The starting design is an antibody Fv modelled against ferrous iron transport protein A from Proteocatella.

Target sequence: MPLSMAATNNEVTVMDFRGNSSVTRRLNELGLVKGTRIKVIQGSRNGSMLIKVLNSKLVINLSTAHGVIVA

Starting design: VH: EVKLDETGGGLVQPGRPMKLSCVASGFTEDPIFYNWVRQSPEKGLEWVAQILGSDFPPETYYSDSVKGRFTISRDDSKSSVYLQMNNLRAEDMGIYYCTSINEESVYWGQGTLVTVSA VL: DVVMTQTPLSLPVSLGDQASISCRSSQSLNPKNFFSGPHWYLQKPGQSPKLLIYKVSNRFSGVPDRFSGSGSGTDFTLKISRVEAEDLGVYFCSQHNADSWTFGGGTKLEIK

Modelled complex:
């Protein structure tokens, strides 16, 4: 499922990327690679998500999150 | 111009409460986090508490040294962040800064002095 | 908790000298993530800290180019190529993680 649809307080694992290669490269630099575990902290009312990746918090917009496939 | 204006500091006896306030203005990008950070000669800069910005539910986080005694909160209608400090101890003495963090910067207020003395 | 170890604690200089301040973290940091760091702050006497360098090496708005940051992993450095009087004060490094925000102990840059 897309990361944008994941429930708060759940952990998910990155499975694949459906976005363009430049967006995927930026996500990889931030620690989102296949096999990475993500905790969904909170969604914002302005179209962003707060997530935990590699022991750090990260803000990602929902359109970008939609291109990250998780399980 | 981003401004964070702290008020509410002063002299307090050990075991007594105090409430700090921070009024925020001037942001072009809404903060992701608000924090309280304190500064003392013995411990330097020490993070105290965090609350998510107004675009998120008001989830809170605390350092172990204050957990159970301090409560961070916000009032979005007043653009304000608060720190309720209960059961104050000598080790809580210091300058308390309100801070805000977005994806581009960390802003600091001027600080408010909390003195804990018998 | 991530520990930030800053050296030296005091750095006496003459105006015009180069200055170098070291910061080490107990865990690797991700310099691409603003909510990881490290960041550097300058606190001038009687003032609050001000952001100086973010994400290892990026100068904040209005910061002169005589300030530069470098490093990776756990080892980070702030350099001032020619110290001016306005640069005097206490320098702090910091990091964020999911659980806490931690600071180095500070380096006082002062005239010898």

Numbering is sequential along each chain. Binder residues are marked HC (heavy chain) or LC (light chain), and unmarked residues belong to the target. Structures and binding outcomes alike come from computational prediction, and none has been measured.

The Fv sits across the target's strands and adjoining loops. CDR-H2 covers Gln42 to Asn46, with HC Phe56 also reaching Leu50. HC Phe33, HC Gln50 and LC Phe35 gather around Lys57, while HC Ile32 and HC Glu103 rest on Val59. CDR-L1 extends to Glu29 in a helix, and CDR-L3 meets Lys52 and Asn55.

## Round 1

HC I32L+F56L is of interest because it is predicted to impair binding severely. In the starting design, HC Ile32 covers Val59 and the HC Phe56 ring lies across Gln42, Gly43, Ser44 and Leu50. The variant has no reliable placement, so a poorer fit of the leucines is only an inference. The start remains the current lead.

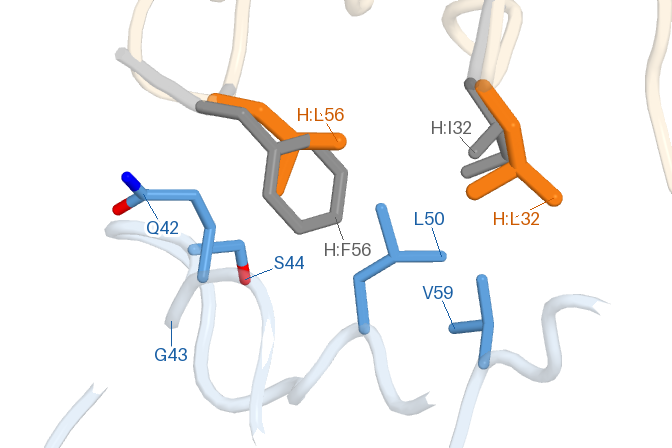
HC I32L+F56L overlaid on the earlier pose, with old side chains gray, new ones orange and target residues, including Gln42, Leu50 and Val59, blue. Dashes in these pictures mark polar contacts in a single prediction; a bond that most other predictions lack is treated as absent in the text.

## Round 2

Note that LC F35Y+S36T is expected to weaken the complex greatly. LC Phe35 lies against Lys57 and Val59, while LC Ser36 only grazes Ser56. An added hydroxyl may be hard to accommodate there, but the variant's pose is too uncertain to tell.

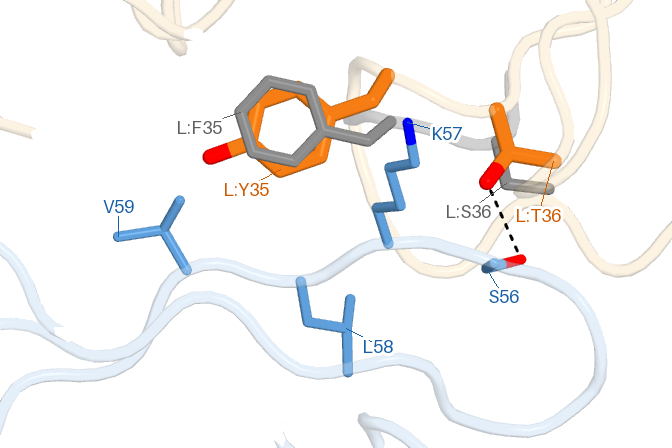
LC F35Y+S36T beside target Ser56, Lys57, Leu58 and Val59.

## Round 3

The HC I32V+F33T + LC N30R+A98V variant, set against the current lead, is a much weaker predicted binder. It removes the HC Phe33 ring from Leu50 and Lys57, trims the side chain on Val59, and enlarges two LC residues that hydrogen-bond to the backbones of Glu29 and Asn55. No dependable pose emerges to show which loss matters.

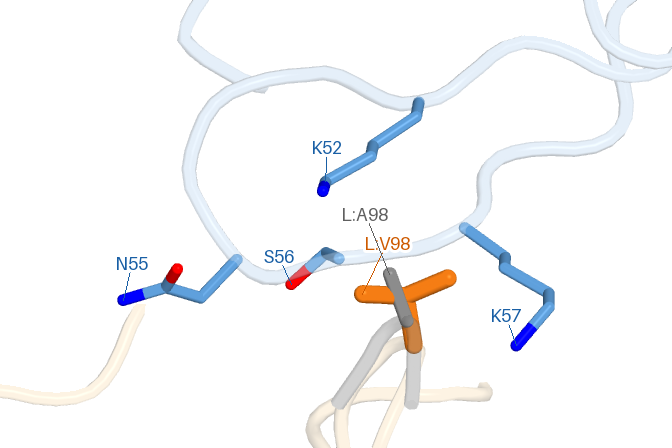
LC A98V with target Lys52, Asn55, Ser56 and Lys57.

## Round 4

HC E59I+E103M + LC K32L+A98N merits a look because it sharply impairs modelled binding. Isoleucine cannot supply the hydrogen bond from HC Glu59 to Gln42, and the residues lying on Val59, Glu29 and Lys52 all change too. The new contacts cannot be placed with confidence.

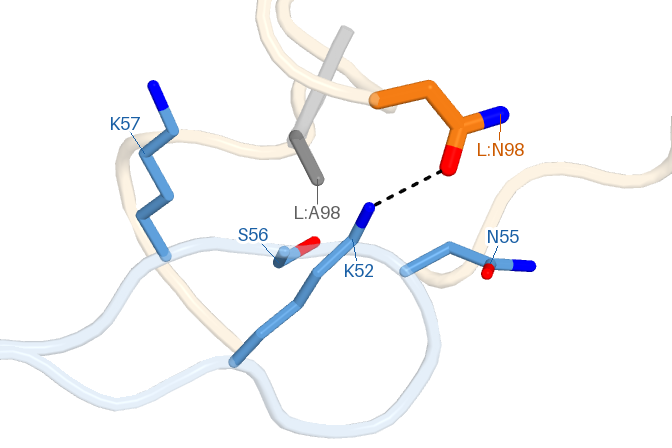
LC A98N near target Lys52, Asn55 and Lys57.

## Round 5

HC D55N+P57R+I101F + LC N30P is expected to weaken the complex. HC Asn55 keeps the backbone pairing with Arg45, HC Arg57 adds a hydrogen bond from its backbone to Gln42, and HC position 101 stays off the target.

The cost may lie in CDR-L1. LC Pro30 gives up the bond to the Glu29 backbone, LC Lys32 leaves Glu29, and LC Asn33 loses the Lys57 backbone. HC Glu103 also leaves Val59. New packing by LC Phe34 on Leu30 and Val53, and by LC Phe35 on Leu58, apparently does not compensate.

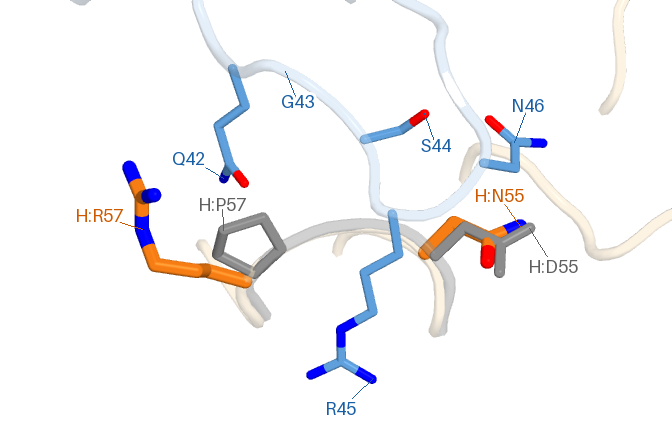
HC D55N+P57R along target Gln42 to Asn46.

## Round 6

The HC D55N+P57E variant is a stronger predicted binder than the current lead. HC Asn55 retains the backbone pairing with Arg45 and rests against Asn46, where aspartate made a hydrogen bond. HC Glu57 still lies on Gln42 and now bonds to it through its backbone, plausibly because replacing proline frees an amide NH. Elsewhere, HC Tyr61 reaches Lys57 and LC Asn30 bonds to the Leu30 backbone.

Round 5 made the same contacts at these two positions, so its setback probably came from the arginine side chain or its other two edits. HC D55N+P57E is carried forward as the current lead.

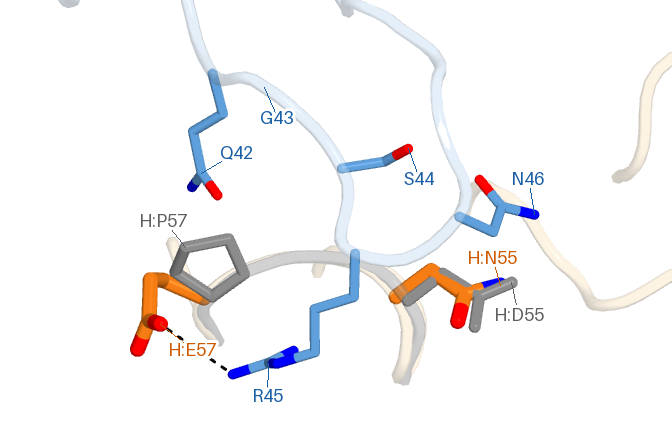
HC D55N+P57E along target Gln42 to Asn46.

## Round 7

HC I32P + LC F35V is worth a look because it greatly impairs predicted binding. Both original residues cover Val59, and LC Phe35 also meets Lys57. Proline may distort CDR-H1 and valine may be too short to span the patch, though no trustworthy pose confirms either.

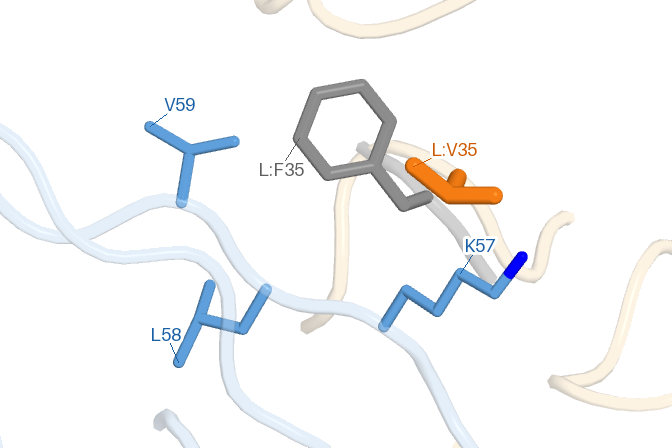
LC F35V facing target Lys57, Leu58 and Val59.

## Round 8

Note that HC F33Y+N55E + LC F35L+A98S is expected to weaken the complex drastically. HC Phe33, LC Phe35 and LC Ala98 all contact Lys57 in the current lead, the last through a backbone hydrogen bond. Disturbing that cluster could explain why the variant finds no clear placement.

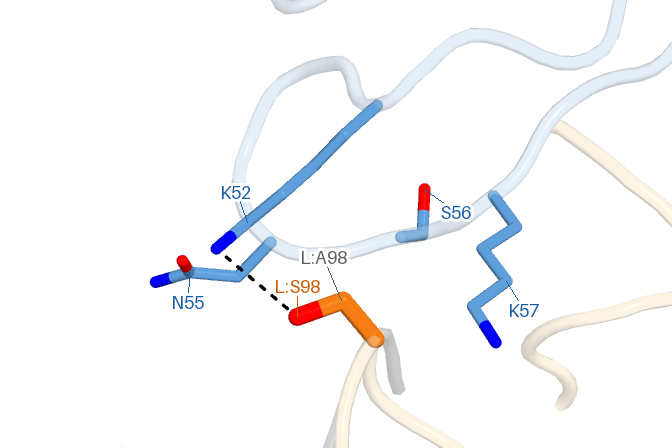
LC A98S beside target Lys52, Asn55 and Lys57.

## Round 9

The HC F33K + LC K32Q variant is computed to bind far more weakly than the current lead. Lysine replaces the ring on Leu50 and Lys57, potentially bringing like charges together, while glutamine removes a positive charge beside Glu29. Both explanations are tentative, as the binding mode is unresolved.

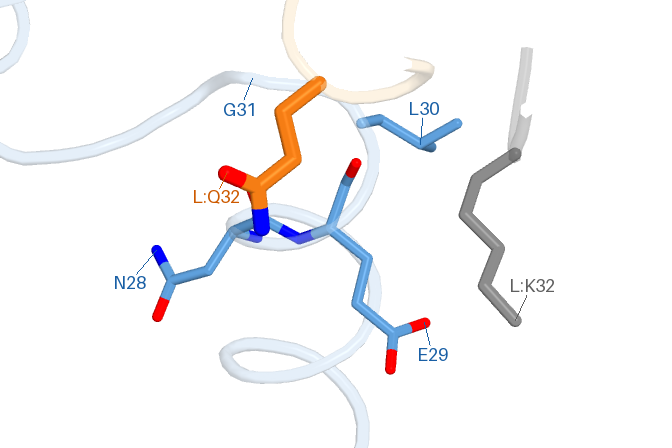
LC K32Q overlaid on the earlier pose, near target Asn28 to Gly31.

## Round 10

HC Q50S + LC A98L deserves attention because it strongly impairs modelled binding. HC Ser50 loses the glutamine's hydrogen bond to Lys57, presumably for lack of reach. LC Leu98 settles on Leu50 and Lys57, abandoning alanine's contact with Lys52 and its backbone bonds to Asn55 and Lys57. LC Asn97 picks up bonds to both of those backbones, but HC Phe33 and HC Glu103 lose their packing, which suggests a shifted interface.

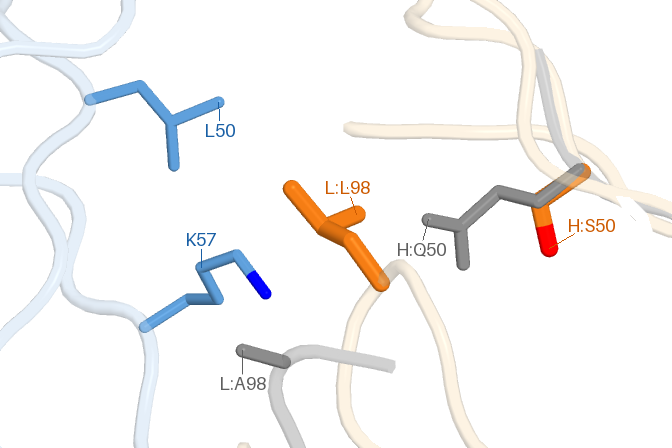
HC Q50S + LC A98L at target Leu50 and Lys57, with the old binder overlaid on the new pose.

## Round 11

HC S54T+N55Q+F56P + LC N30I is expected to weaken the complex severely. Proline removes the broad ring over Gln42 to Ser44 and Leu50, and may bend the backbone that pairs with Arg45. LC Ile30 cannot make asparagine's side-chain bond to the Leu30 backbone. The prediction offers no firm pose for checking these ideas.

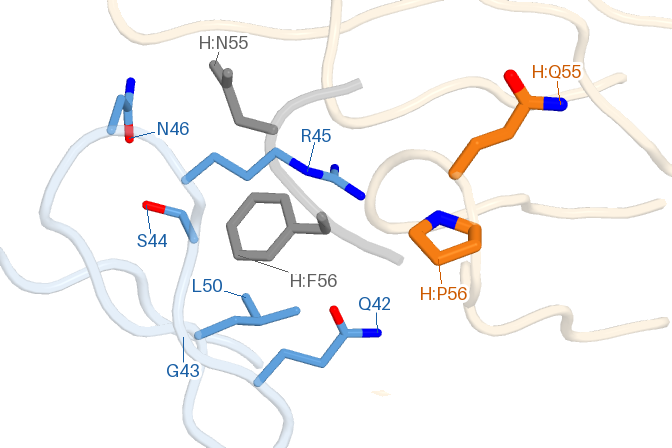
HC N55Q+F56P overlaid on the earlier pose, with target Gln42 to Asn46 and Leu50.

## Round 12

The HC N55E + LC H96Y variant, compared with the current lead, is a weaker predicted binder. HC Glu55 keeps the contacts with Arg45 and Asn46 and even adds a hydrogen bond to Asn46. LC Tyr96, like the histidine, merely brushes Ser56. These contacts do not explain the decline.

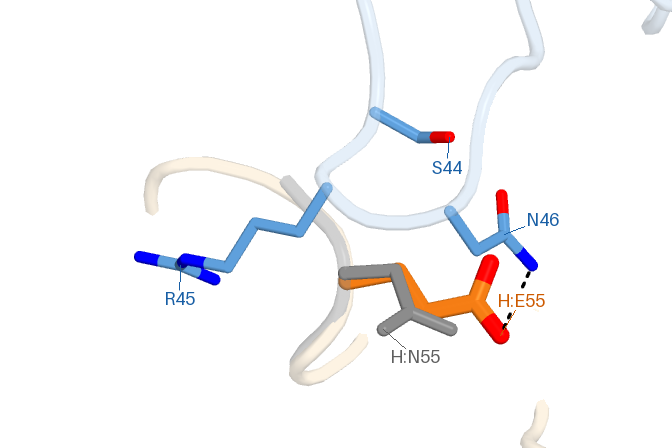
HC N55E next to target Ser44, Arg45 and Asn46.

## Round 13

HC I32L+F56Y is notable because it is predicted to impair binding greatly. HC Leu32 still covers Val59, and HC Tyr56 meets the same residues as phenylalanine. LC Asn30 switches from the Leu30 backbone to that of Glu29, and LC Ala98 gains contact with Ser56. Such small shifts leave the large drop unexplained.

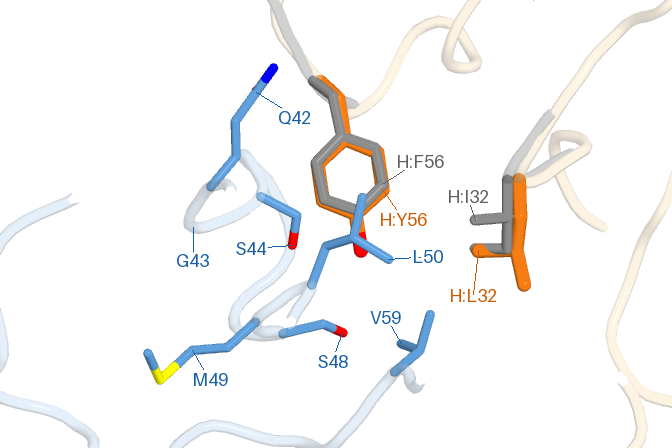
HC I32L+F56Y with target Gln42 to Ser44, Leu50 and Val59.

## Round 14

Note that HC N55H+E103S is expected to make the complex much weaker. HC His55 preserves the contacts with Arg45 and Asn46, but HC Ser103 no longer reaches Val59. The contacts of HC Tyr61 with Lys57 and LC Asn30 with Leu30 also disappear. Thinner coverage of Lys57 and Val59 is a plausible cause.

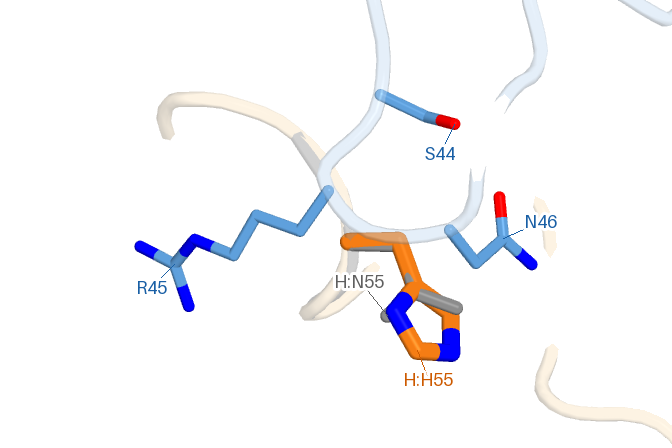
HC N55H next to target Ser44, Arg45 and Asn46.

## Round 15

The HC Q50Y+S54Q+E57L + LC S36N variant is modelled as a far weaker binder than the current lead. A bulky ring replaces the glutamine bonded to Lys57, leucine replaces the glutamate on Gln42, and serines at the fringes of Arg45 and Ser56 give way to larger residues. Crowding is possible, but the resulting pose is unreliable.

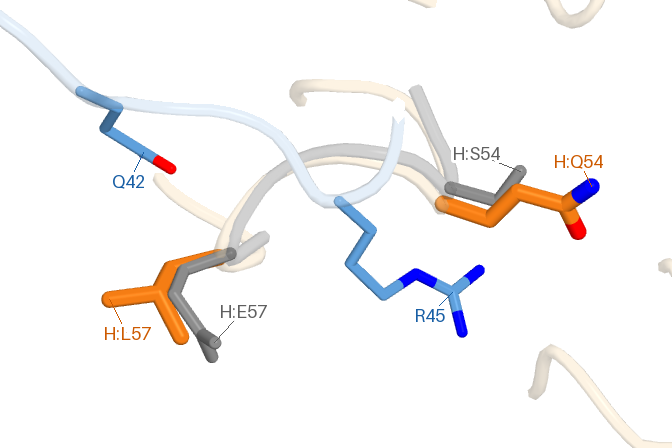
HC S54Q+E57L near target Gln42 and Arg45.

## Round 16

HC I32V+F56Y+E59H + LC H96I is worth a look because it improves predicted binding. HC Val32 keeps Val59 covered, and HC Tyr56 lies on Gln42, Ser44 and Leu50. HC His59 gives up the hydrogen bond to Gln42, while LC Ile96 remains marginal at Ser56. LC Asn30 leaves Leu30 to rest on Leu54, bonding to its backbone and to Ser56. HC Phe33 loses contact with Leu50.

No single edit can take the credit. Round 13 also had HC Tyr56, so the difference lies in valine versus leucine at HC 32, the other two edits, or their combination. All four edits join the current lead.

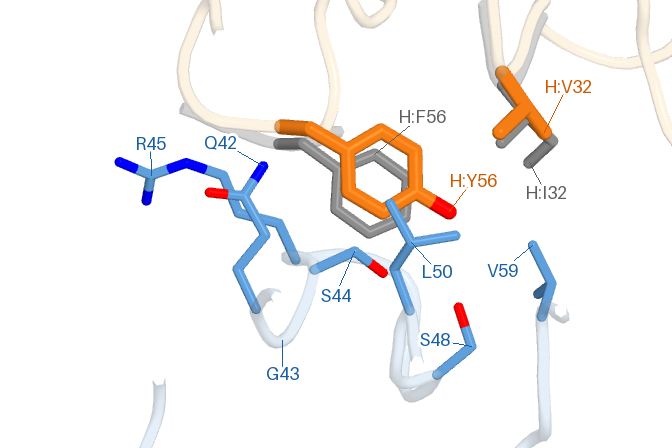
HC I32V+F56Y with target Gln42 to Arg45, Leu50 and Val59.

## Round 17

LC A98W+D99A is expected to weaken the complex greatly. LC Trp98 keeps the backbone bonds to Asn55 and Lys57 and extends to Ile41, while LC Ala99 loses a faint contact with Asn55. HC Tyr61 leaves Lys57, however, and LC Asn30 trades Leu54 for the Glu29 backbone. The large ring may gain its contacts by displacing others.

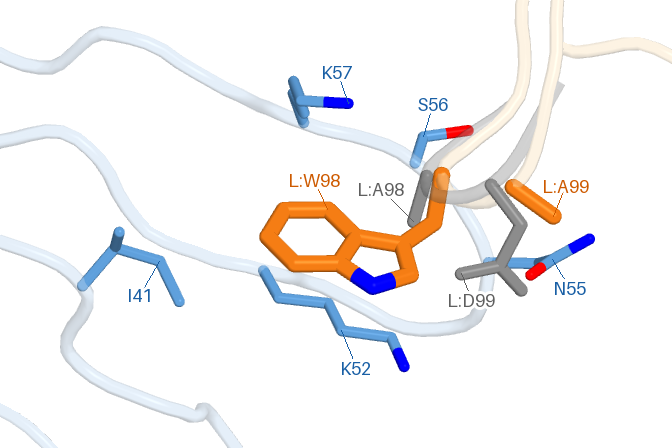
LC A98W+D99A among target Ile41, Lys52, Asn55 and Lys57.

## The best design

The best design is the round 16 variant, carrying HC I32V+D55N+F56Y+P57E+E59H + LC H96I. It is predicted to bind far better than the start, with a confidently modelled interface.

Final design: VH: EVKLDETGGGLVQPGRPMKLSCVASGFTEDPVFYNWVRQSPEKGLEWVAQILGSNYEPHTYYSDSVKGRFTISRDDSKSSVYLQMNNLRAEDMGIYYCTSINEESVYWGQGTLVTVSA VL: DVVMTQTPLSLPVSLGDQASISCRSSQSLNPKNFFSGPHWYLQKPGQSPKLLIYKVSNRFSGVPDRFSGSGSGTDFTLKISRVEAEDLGVYFCSQINADSWTFGGGTKLEIK

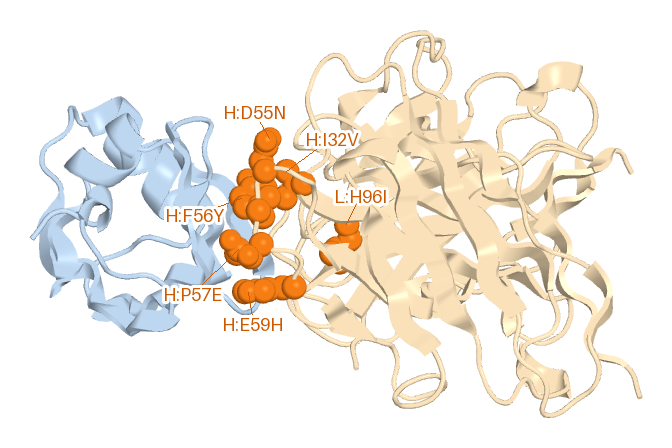
The whole final complex, with the target pale blue, the binder pale orange and side chains that differ from the start as orange spheres.

## What the target wants

The predictions favor a binder that surrounds target Lys57 and Val59. Phenylalanines at HC 33 and LC 35, supported by HC Tyr61, suit the lysine's long hydrocarbon stem, while HC Gln50 and LC Asn33 supply hydrogen bonds to its side chain and backbone. Val59 is best served by a beta-branched residue at HC 32 and the long side chain of HC Glu103.

Along Gln42 to Asn46, the favored arrangement is an aromatic ring at HC 56 that also covers Leu50, asparagine at HC 55 (bonded to Asn46 in the final model), and glutamate at HC 57 with its backbone available to Gln42. On the light chain, it is a small alanine at LC 98 pairing with the Asn55 backbone, a hydrogen-bonding asparagine at LC 30, and lysine at LC 32 beside Glu29.

The predictions argue against replacing HC Phe33, HC Gln50 or LC Phe35, removing the ring at HC 56, enlarging LC Ala98, or introducing proline at contact positions. Every round combines edits, so these preferences are inferred from recurring patterns.